# A nanobody interface on tRNA-specific adenosine deaminase

The target was a tRNA-specific adenosine deaminase from Pseudomonadota, an enzyme that converts adenosine to inosine in tRNA. The site comprised the N-terminal helix, an adjacent stretch of β-sheet and a second helix.

Target sequence: MSCAFSEARAAMERGEVPVGAVIVRNGKILSFAGNQTLGDRDPTSHAEILAIRRACSAENSERLTGCDLYVTLEPCAMCAAAISFARLRRLYFAAPDPKGGAVEHGARFFSQPTCHHAPEIYGGIRALEAAEMLTSFFLSRR

Starting nanobody: QVQLQESGGGLVQAGGSLRLSCAASGSIISNNATGWYRQAPGKQREFVAISAYKQTRYAGSVKGRFTISRDNAKNTVYLQMNSLEPEDTAVYYCNVLTVYDEYWGQGTQVTVSA

Backbone model:
Amino acid sequence: MSCAFSEARAAMERGEVPVGAVIVRNGKILSFAGNQTLGDRDPTSHAEILAIRRACSAENSERLTGCDLYVTLEPCAMCAAAISFARLRRLYFAAPDPKGGAVEHGARFFSQPTCHHAPEIYGGIRALEAAEMLTSFFLSRR
Amino acid sequence: QVQLQESGGGLVQAGGSLRLSCAASGSIISNNATGWYRQAPGKQREFVAISAYKQTRYAGSVKGRFTISRDNAKNTVYLQMNSLEPEDTAVYYCNVLTVYDEYWGQGTQVTVSA
């Protein structure tokens, strides 16, 4: 999770929503990313999406079997679908997102009958630290 | 406990080059993210470069002039700094980010004279 938090801080310094993501296989970091929707001018450039794309490119594969994703915020429905399509083994997330998340909230994507692959899910990892970063960012933008 | 030691800093004229090294006391470079940050007097520490596996990212102010690299056999990370400018004067810190932990070196001074 430490690398994911570092990417979240870097995103905040760029004026992006402070979300970071890291993909790991067998203790090895394969990719890392922060939110880039403003910088890329692309509403799909979430930390999770970018990390998945970069790991797939590095591994020359559309699948990330045996890989774990660490992300600082509960994935939205778009990212949850991408996690499923990449066949990720585990999802670790820090802060819950009752308004935009789709893992424990909203759509609960991995519980749906049309979801063909679900990772093992672990939430709440350093959640207070992640929530404070997000709160500080949004307060500074009001 | 992992320790990081930077070396290679010093005084150089504008337009010159330096190569910084960061040696790790443990075998933690090959599988993890490694980075360089710098802090000029009276300023906040700022990002310079980060690398893991096949991914590398640079701060815009150093892109095209600085190159991060690693030698996994020597447990060492490098920062090659070319076309140095007086604005590059700072204490340079290396770090290693694992899944669980964050490690920092003590820093090495780089001074670029006009």

Nothing was tested at the bench, and all structures and binding effects came from a model. A script chose the mutations, and each variant was compared with its parent, the best design up to that point. Residues are numbered sequentially along each chain, without an antibody numbering scheme, and mutations always refer to the binder.

## CDR2 and its flanking loops

The first variant combined N31D, N32K, Y53Q and T98Y. Binder Asn31 had lain against target Lys28 and paired with the backbone of Ile29, while binder Tyr53 had packed among target Lys28, Leu30, Ala58 and Glu59, hydrogen-bonding to the last. The other positions made only glancing contact. Predicted binding was far weaker, and no reliable pose emerged. Losing the broad aromatic surface was a plausible cause, although no mutation was isolated.

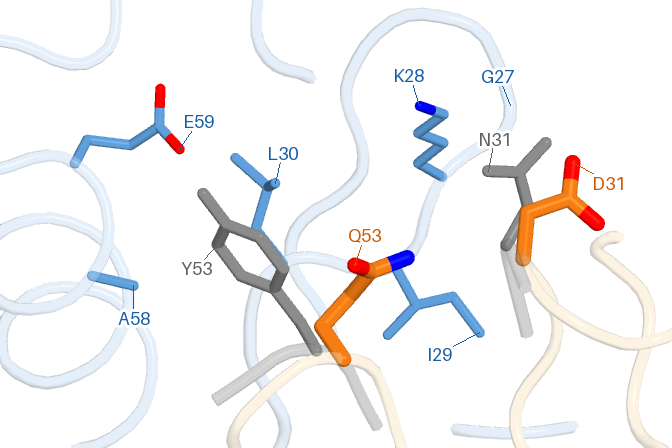
Y53Q and N31D near target Lys28, Ile29 and Glu59, with old side chains gray, new ones orange and target residues blue. Only one of the repeated predictions is pictured each time, with dashes for its possible hydrogen bonds; the text goes by what most predictions agree on, which may be fewer bonds.

Next came Q55N and Y100I. Binder Gln55 had packed on target Phe32 and hydrogen-bonded to its backbone, and binder Tyr100 had bonded through its main chain to target Ser2. The variant underperformed in silico. Ile100 kept its bond, but Asn55 retained only the packing, perhaps because the shorter amide fell out of reach in this setting.

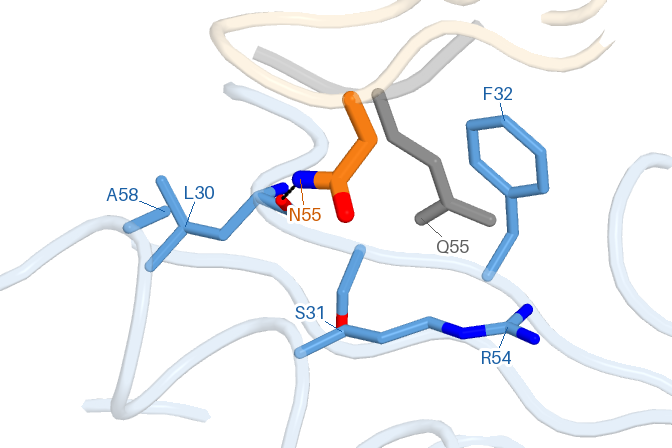
Q55N beside target Phe32.

N32L, A33W, K54M and E102W were introduced together. Binder Asn32 and Ala33 had grazed target Ile29, Lys54 had bonded to the backbone of target Ala58, and Glu102 had formed a salt bridge with target Arg9. By the model, this variant was much less likely to bind, and it could not be placed with confidence. Tryptophan may have crowded the space around position 33, and the replacement of polar partners may have added to the cost.

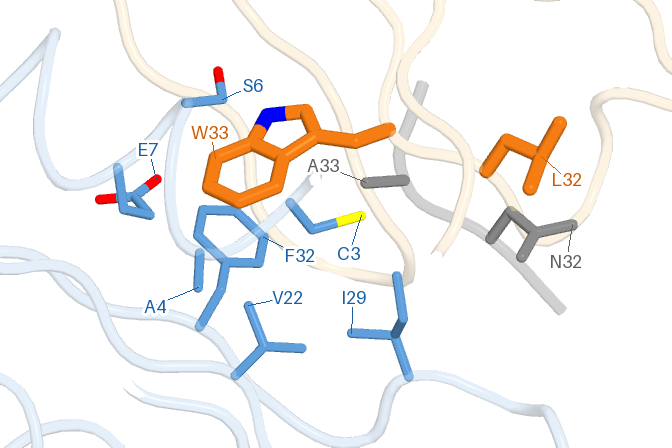
A33W and N32L near target Cys3, Ile29 and Phe32.

K54A and L97H altered the binder lysine that reached target Ala58 and the leucine that rested on target Cys3 and Ser6. The pair was predicted to destabilize the complex. His97 kept the packing and added a hydrogen bond to target Ser2, but Ala54 scarcely reached Ala58. The binder's Tyr100 bond and Glu102 salt bridge also disappeared, so the losses apparently outweighed the gain.

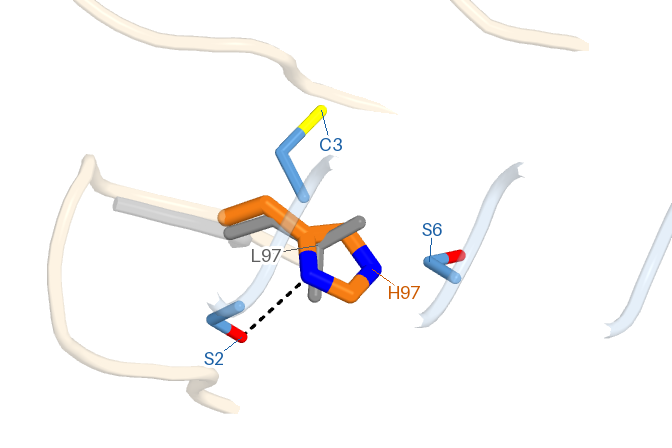
L97H beside target Ser2, Cys3 and Ser6.

With S51M and Y53M, methionine replaced both the binder serine that skimmed target Phe32 and the tyrosine that spanned target Lys28 to Glu59. The change was predicted to be severely damaging, leaving no dependable pose. Methionine offers neither a flat ring nor a hydroxyl for Glu59, though added bulk at position 51 could also have been responsible.

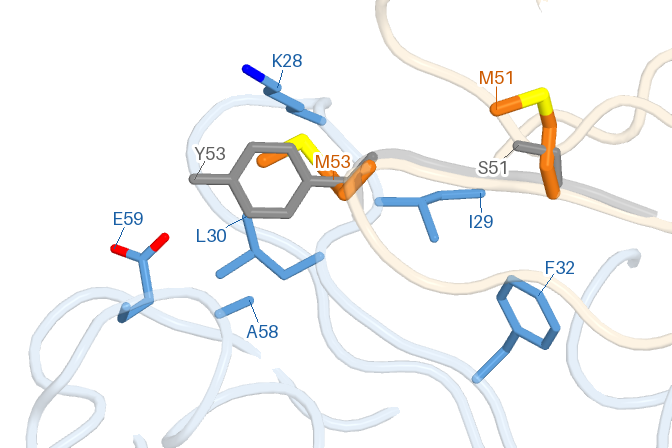
Y53M and S51M near target Leu30, Phe32 and Glu59.

## The Phe32 surface and the N-terminal helix

I50L and Q55N changed binder residues that both packed on target Phe32, with Gln55 also bonding to its backbone. Predicted binding was weaker. Leu50 preserved its contact, and Asn55 packed on target Ser31 and Phe32, but the hydrogen bond was again missing, which probably contributed.

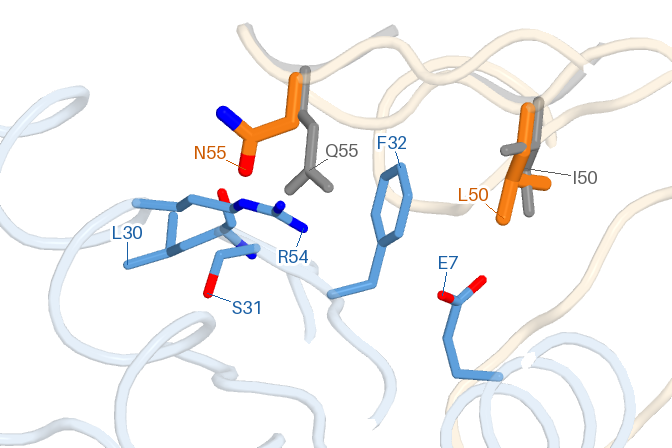
Q55N and I50L around target Ser31 and Phe32.

Q55N was then paired with T98K, changing the same Phe32 partner and a binder threonine that brushed target Ser2 and Cys3. This variant underperformed heavily in silico. With no trustworthy pose to inspect, contacts could not explain the size of the drop.

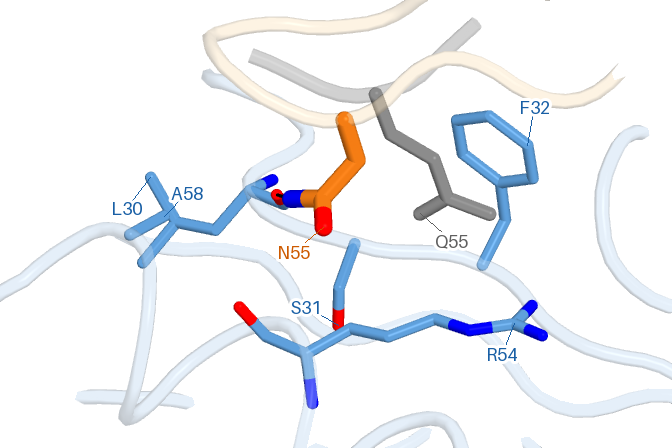
Q55N near target Phe32, Arg54 and Ala58.

The next variant united I50L, K54A, Q55N and L97H. In the parent, binder Ile50 and Gln55 met target Phe32, Lys54 met target Ala58, and Leu97 met target Cys3 and Ser6. Together these mutations were predicted to stabilize the complex, and the variant became the parent.

Binder Ala54 now paired with the backbone of target Leu30 and packed on Ser31. Binder Asn55 made the Phe32 backbone bond and also touched target Arg54, while Leu50 stayed on Phe32. Binder His97 hydrogen-bonded to target Ser2 and the Cys3 backbone. Elsewhere, binder Ala33, Arg57 and Val99 gained packing on target Ile29, Phe32 and Gly27, respectively, although the Val99 and Tyr100 bonds to Ser2 and the Glu102 salt bridge were lost. Since each half of this set had underperformed alone, the mutations probably cooperated, letting CDR2 settle against the strand edge.

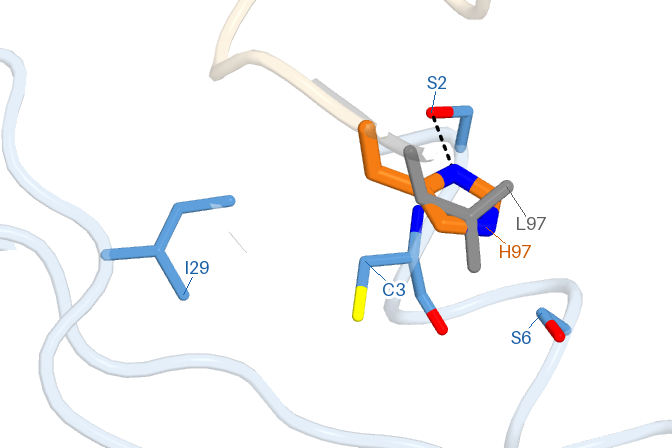
L97H with target Ser2, Cys3, Ser6 and Ile29.

## The strand edge

N31Q, S51E, A52R and T98S followed. Binder Asn31 had engaged target Lys28 and Ile29, Ala52 had packed on target Phe32, and Ser51 and Thr98 had only marginal contacts. The model judged binding far less likely and settled on no convincing pose. Larger, charged residues may not have fitted where CDR2 lay close to the sheet.

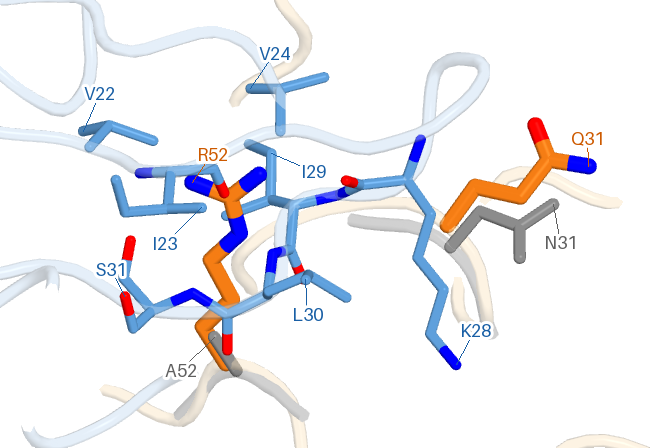
A52R and N31Q, overlaid on the parent's pose, near target Lys28, Ile29 and Leu30.

N32D and Y100I concerned the periphery, where binder Asn32 grazed target Gly27 and Ile29 and Tyr100 no longer had a steady partner. Predicted binding was stronger, and both were carried forward. Asp32 and Ile100 touched the target only lightly, but binder Asp101 gained a main-chain hydrogen bond to target Ser2. The benefit may therefore have come indirectly, through loop shape.

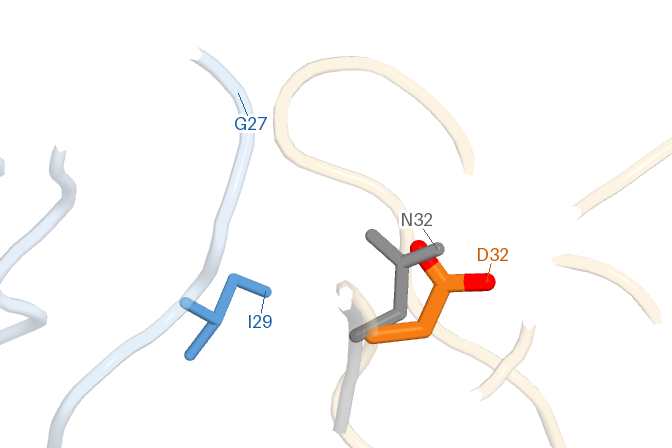
N32D near target Gly27 and Ile29.

S30G and L50I altered a binder serine that brushed target Lys28 and the leucine on target Phe32. The variant fell far below its parent in silico. Ile50 still packed on Phe32, but Gly30 had no steady contact, binder Tyr53 lost target Lys28, and the Asp101 bond vanished. A more flexible CDR1 or the β-branched isoleucine could have shifted the fit.

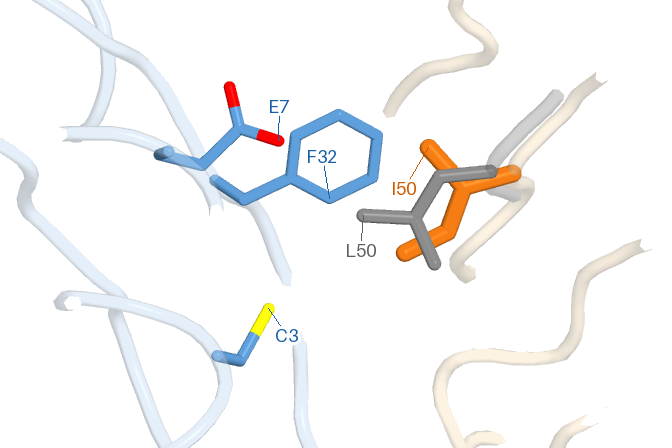
L50I near target Cys3, Glu7 and Phe32.

A54R and N55Q lengthened the binder residues that bonded to the backbones of target Leu30 and Phe32. The predicted destabilization was large. The new arginine reached target Ala58 but gave up the Leu30 pairing, and Gln55 kept its Phe32 bond but lost target Arg54. Binder Ala52 replaced Ala33 against target Ile29, suggesting that the longer side chains had displaced the loop.

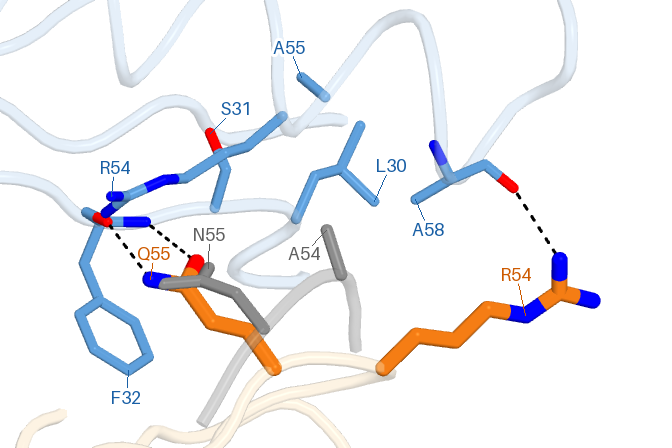
N55Q and A54R near target Leu30, Phe32 and Ala58.

L50I, A54K, N55Q and H97L restored the starting residues where the parent held target Phe32, Leu30, Ser2 and Cys3. Predicted binding was much weaker. Binder Lys54 returned to target Ala58, and both the Glu102 salt bridge and the bond from position 100 to target Ser2 reappeared. However, the Leu30 pairing, the histidine's hydrogen bonds and the packing of binder Arg57 on Phe32 were lost, and these seemed to matter more.

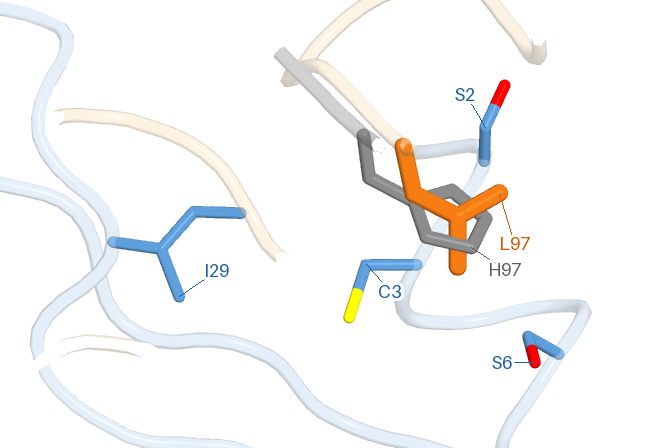
H97L beside target Ser2, Cys3 and Ser6.

## CDR1 and its neighbors

I28S and T98K changed binder Ile28, which had no steady target contact, and Thr98, which skimmed target Ser2 and Ile29. The pair was predicted to be advantageous and was retained. Ser28 remained free, Lys98 made the same light contacts, and binder Glu102 gained packing on target Ser2. These small differences did little to explain the result, but the earlier setback with T98K evidently depended on context.

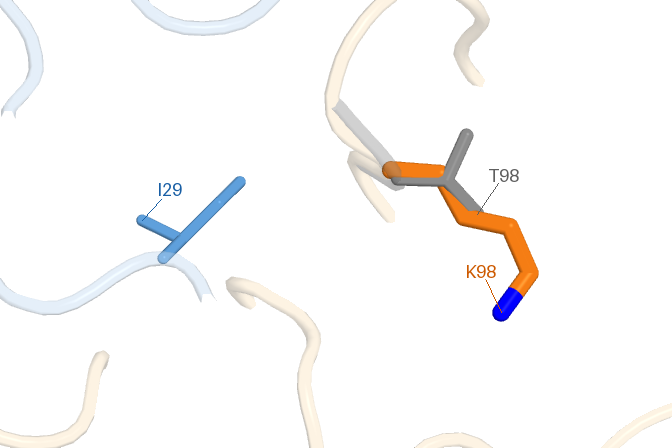
T98K near target Ile29.

A33I and Y53R replaced the binder alanine on target Ile29 and the tyrosine among target Lys28, Leu30, Ala58 and Glu59. This variant was far less likely to bind, by the model, and had no credible pose. Arginine might have paired with Glu59, but it lacks the ring and would lie near target Lys28, while isoleucine may have crowded Ile29.

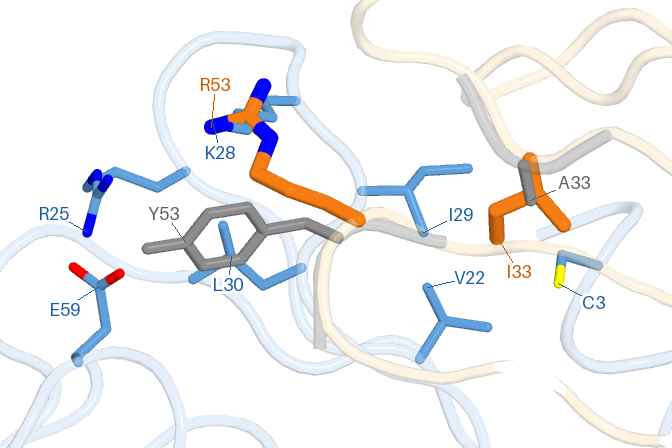
Y53R and A33I, overlaid on the parent's pose, near target Lys28, Ile29 and Glu59.

## The complete interface

The best design carried I28S, N32D, I50L, K54A, Q55N, L97H, T98K and Y100I. It far outperformed the start in silico, and its interface was predicted with confidence.

Final nanobody: QVQLQESGGGLVQAGGSLRLSCAASGSSISNDATGWYRQAPGKQREFVALSAYANTRYAGSVKGRFTISRDNAKNTVYLQMNSLEPEDTAVYYCNVHKVIDEYWGQGTQVTVSA

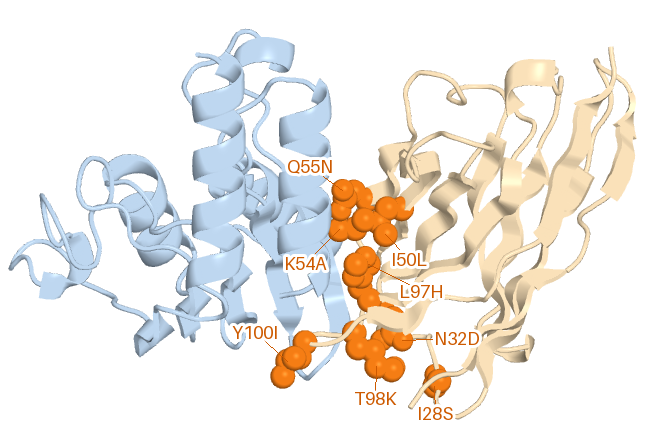
The final complex, with the target pale blue, the binder pale orange and side chains that differ from the start as orange spheres.

The predictions favored a binder lying close along the target strand edge, with Asn31 and a small Ala54 pairing with the backbones of target Ile29 and Leu30. They favored an aromatic hydrogen-bond donor, Tyr53, between target Lys28 and Glu59, and compact alanines at binder positions 33 and 52. Target Phe32 was best met by aliphatic Leu50 and the short amide of Asn55, and target Ser2 and Cys3 by the polar ring of His97. Binder positions 50, 54, 55 and 97 were favored as a set. Other modelled contacts were never tested by mutation: binder Val99 against target Val24 and Tyr70, Arg57 paired with target Glu7 despite nearby Arg14, and framework Tyr37 bonded to target Ser6.

The predictions argued against replacing binder Tyr53, adding bulk at positions 33, 51 or 52, or lengthening 54 and 55 once the strand pairing had formed, although each of these warnings rested on variants with several mutations.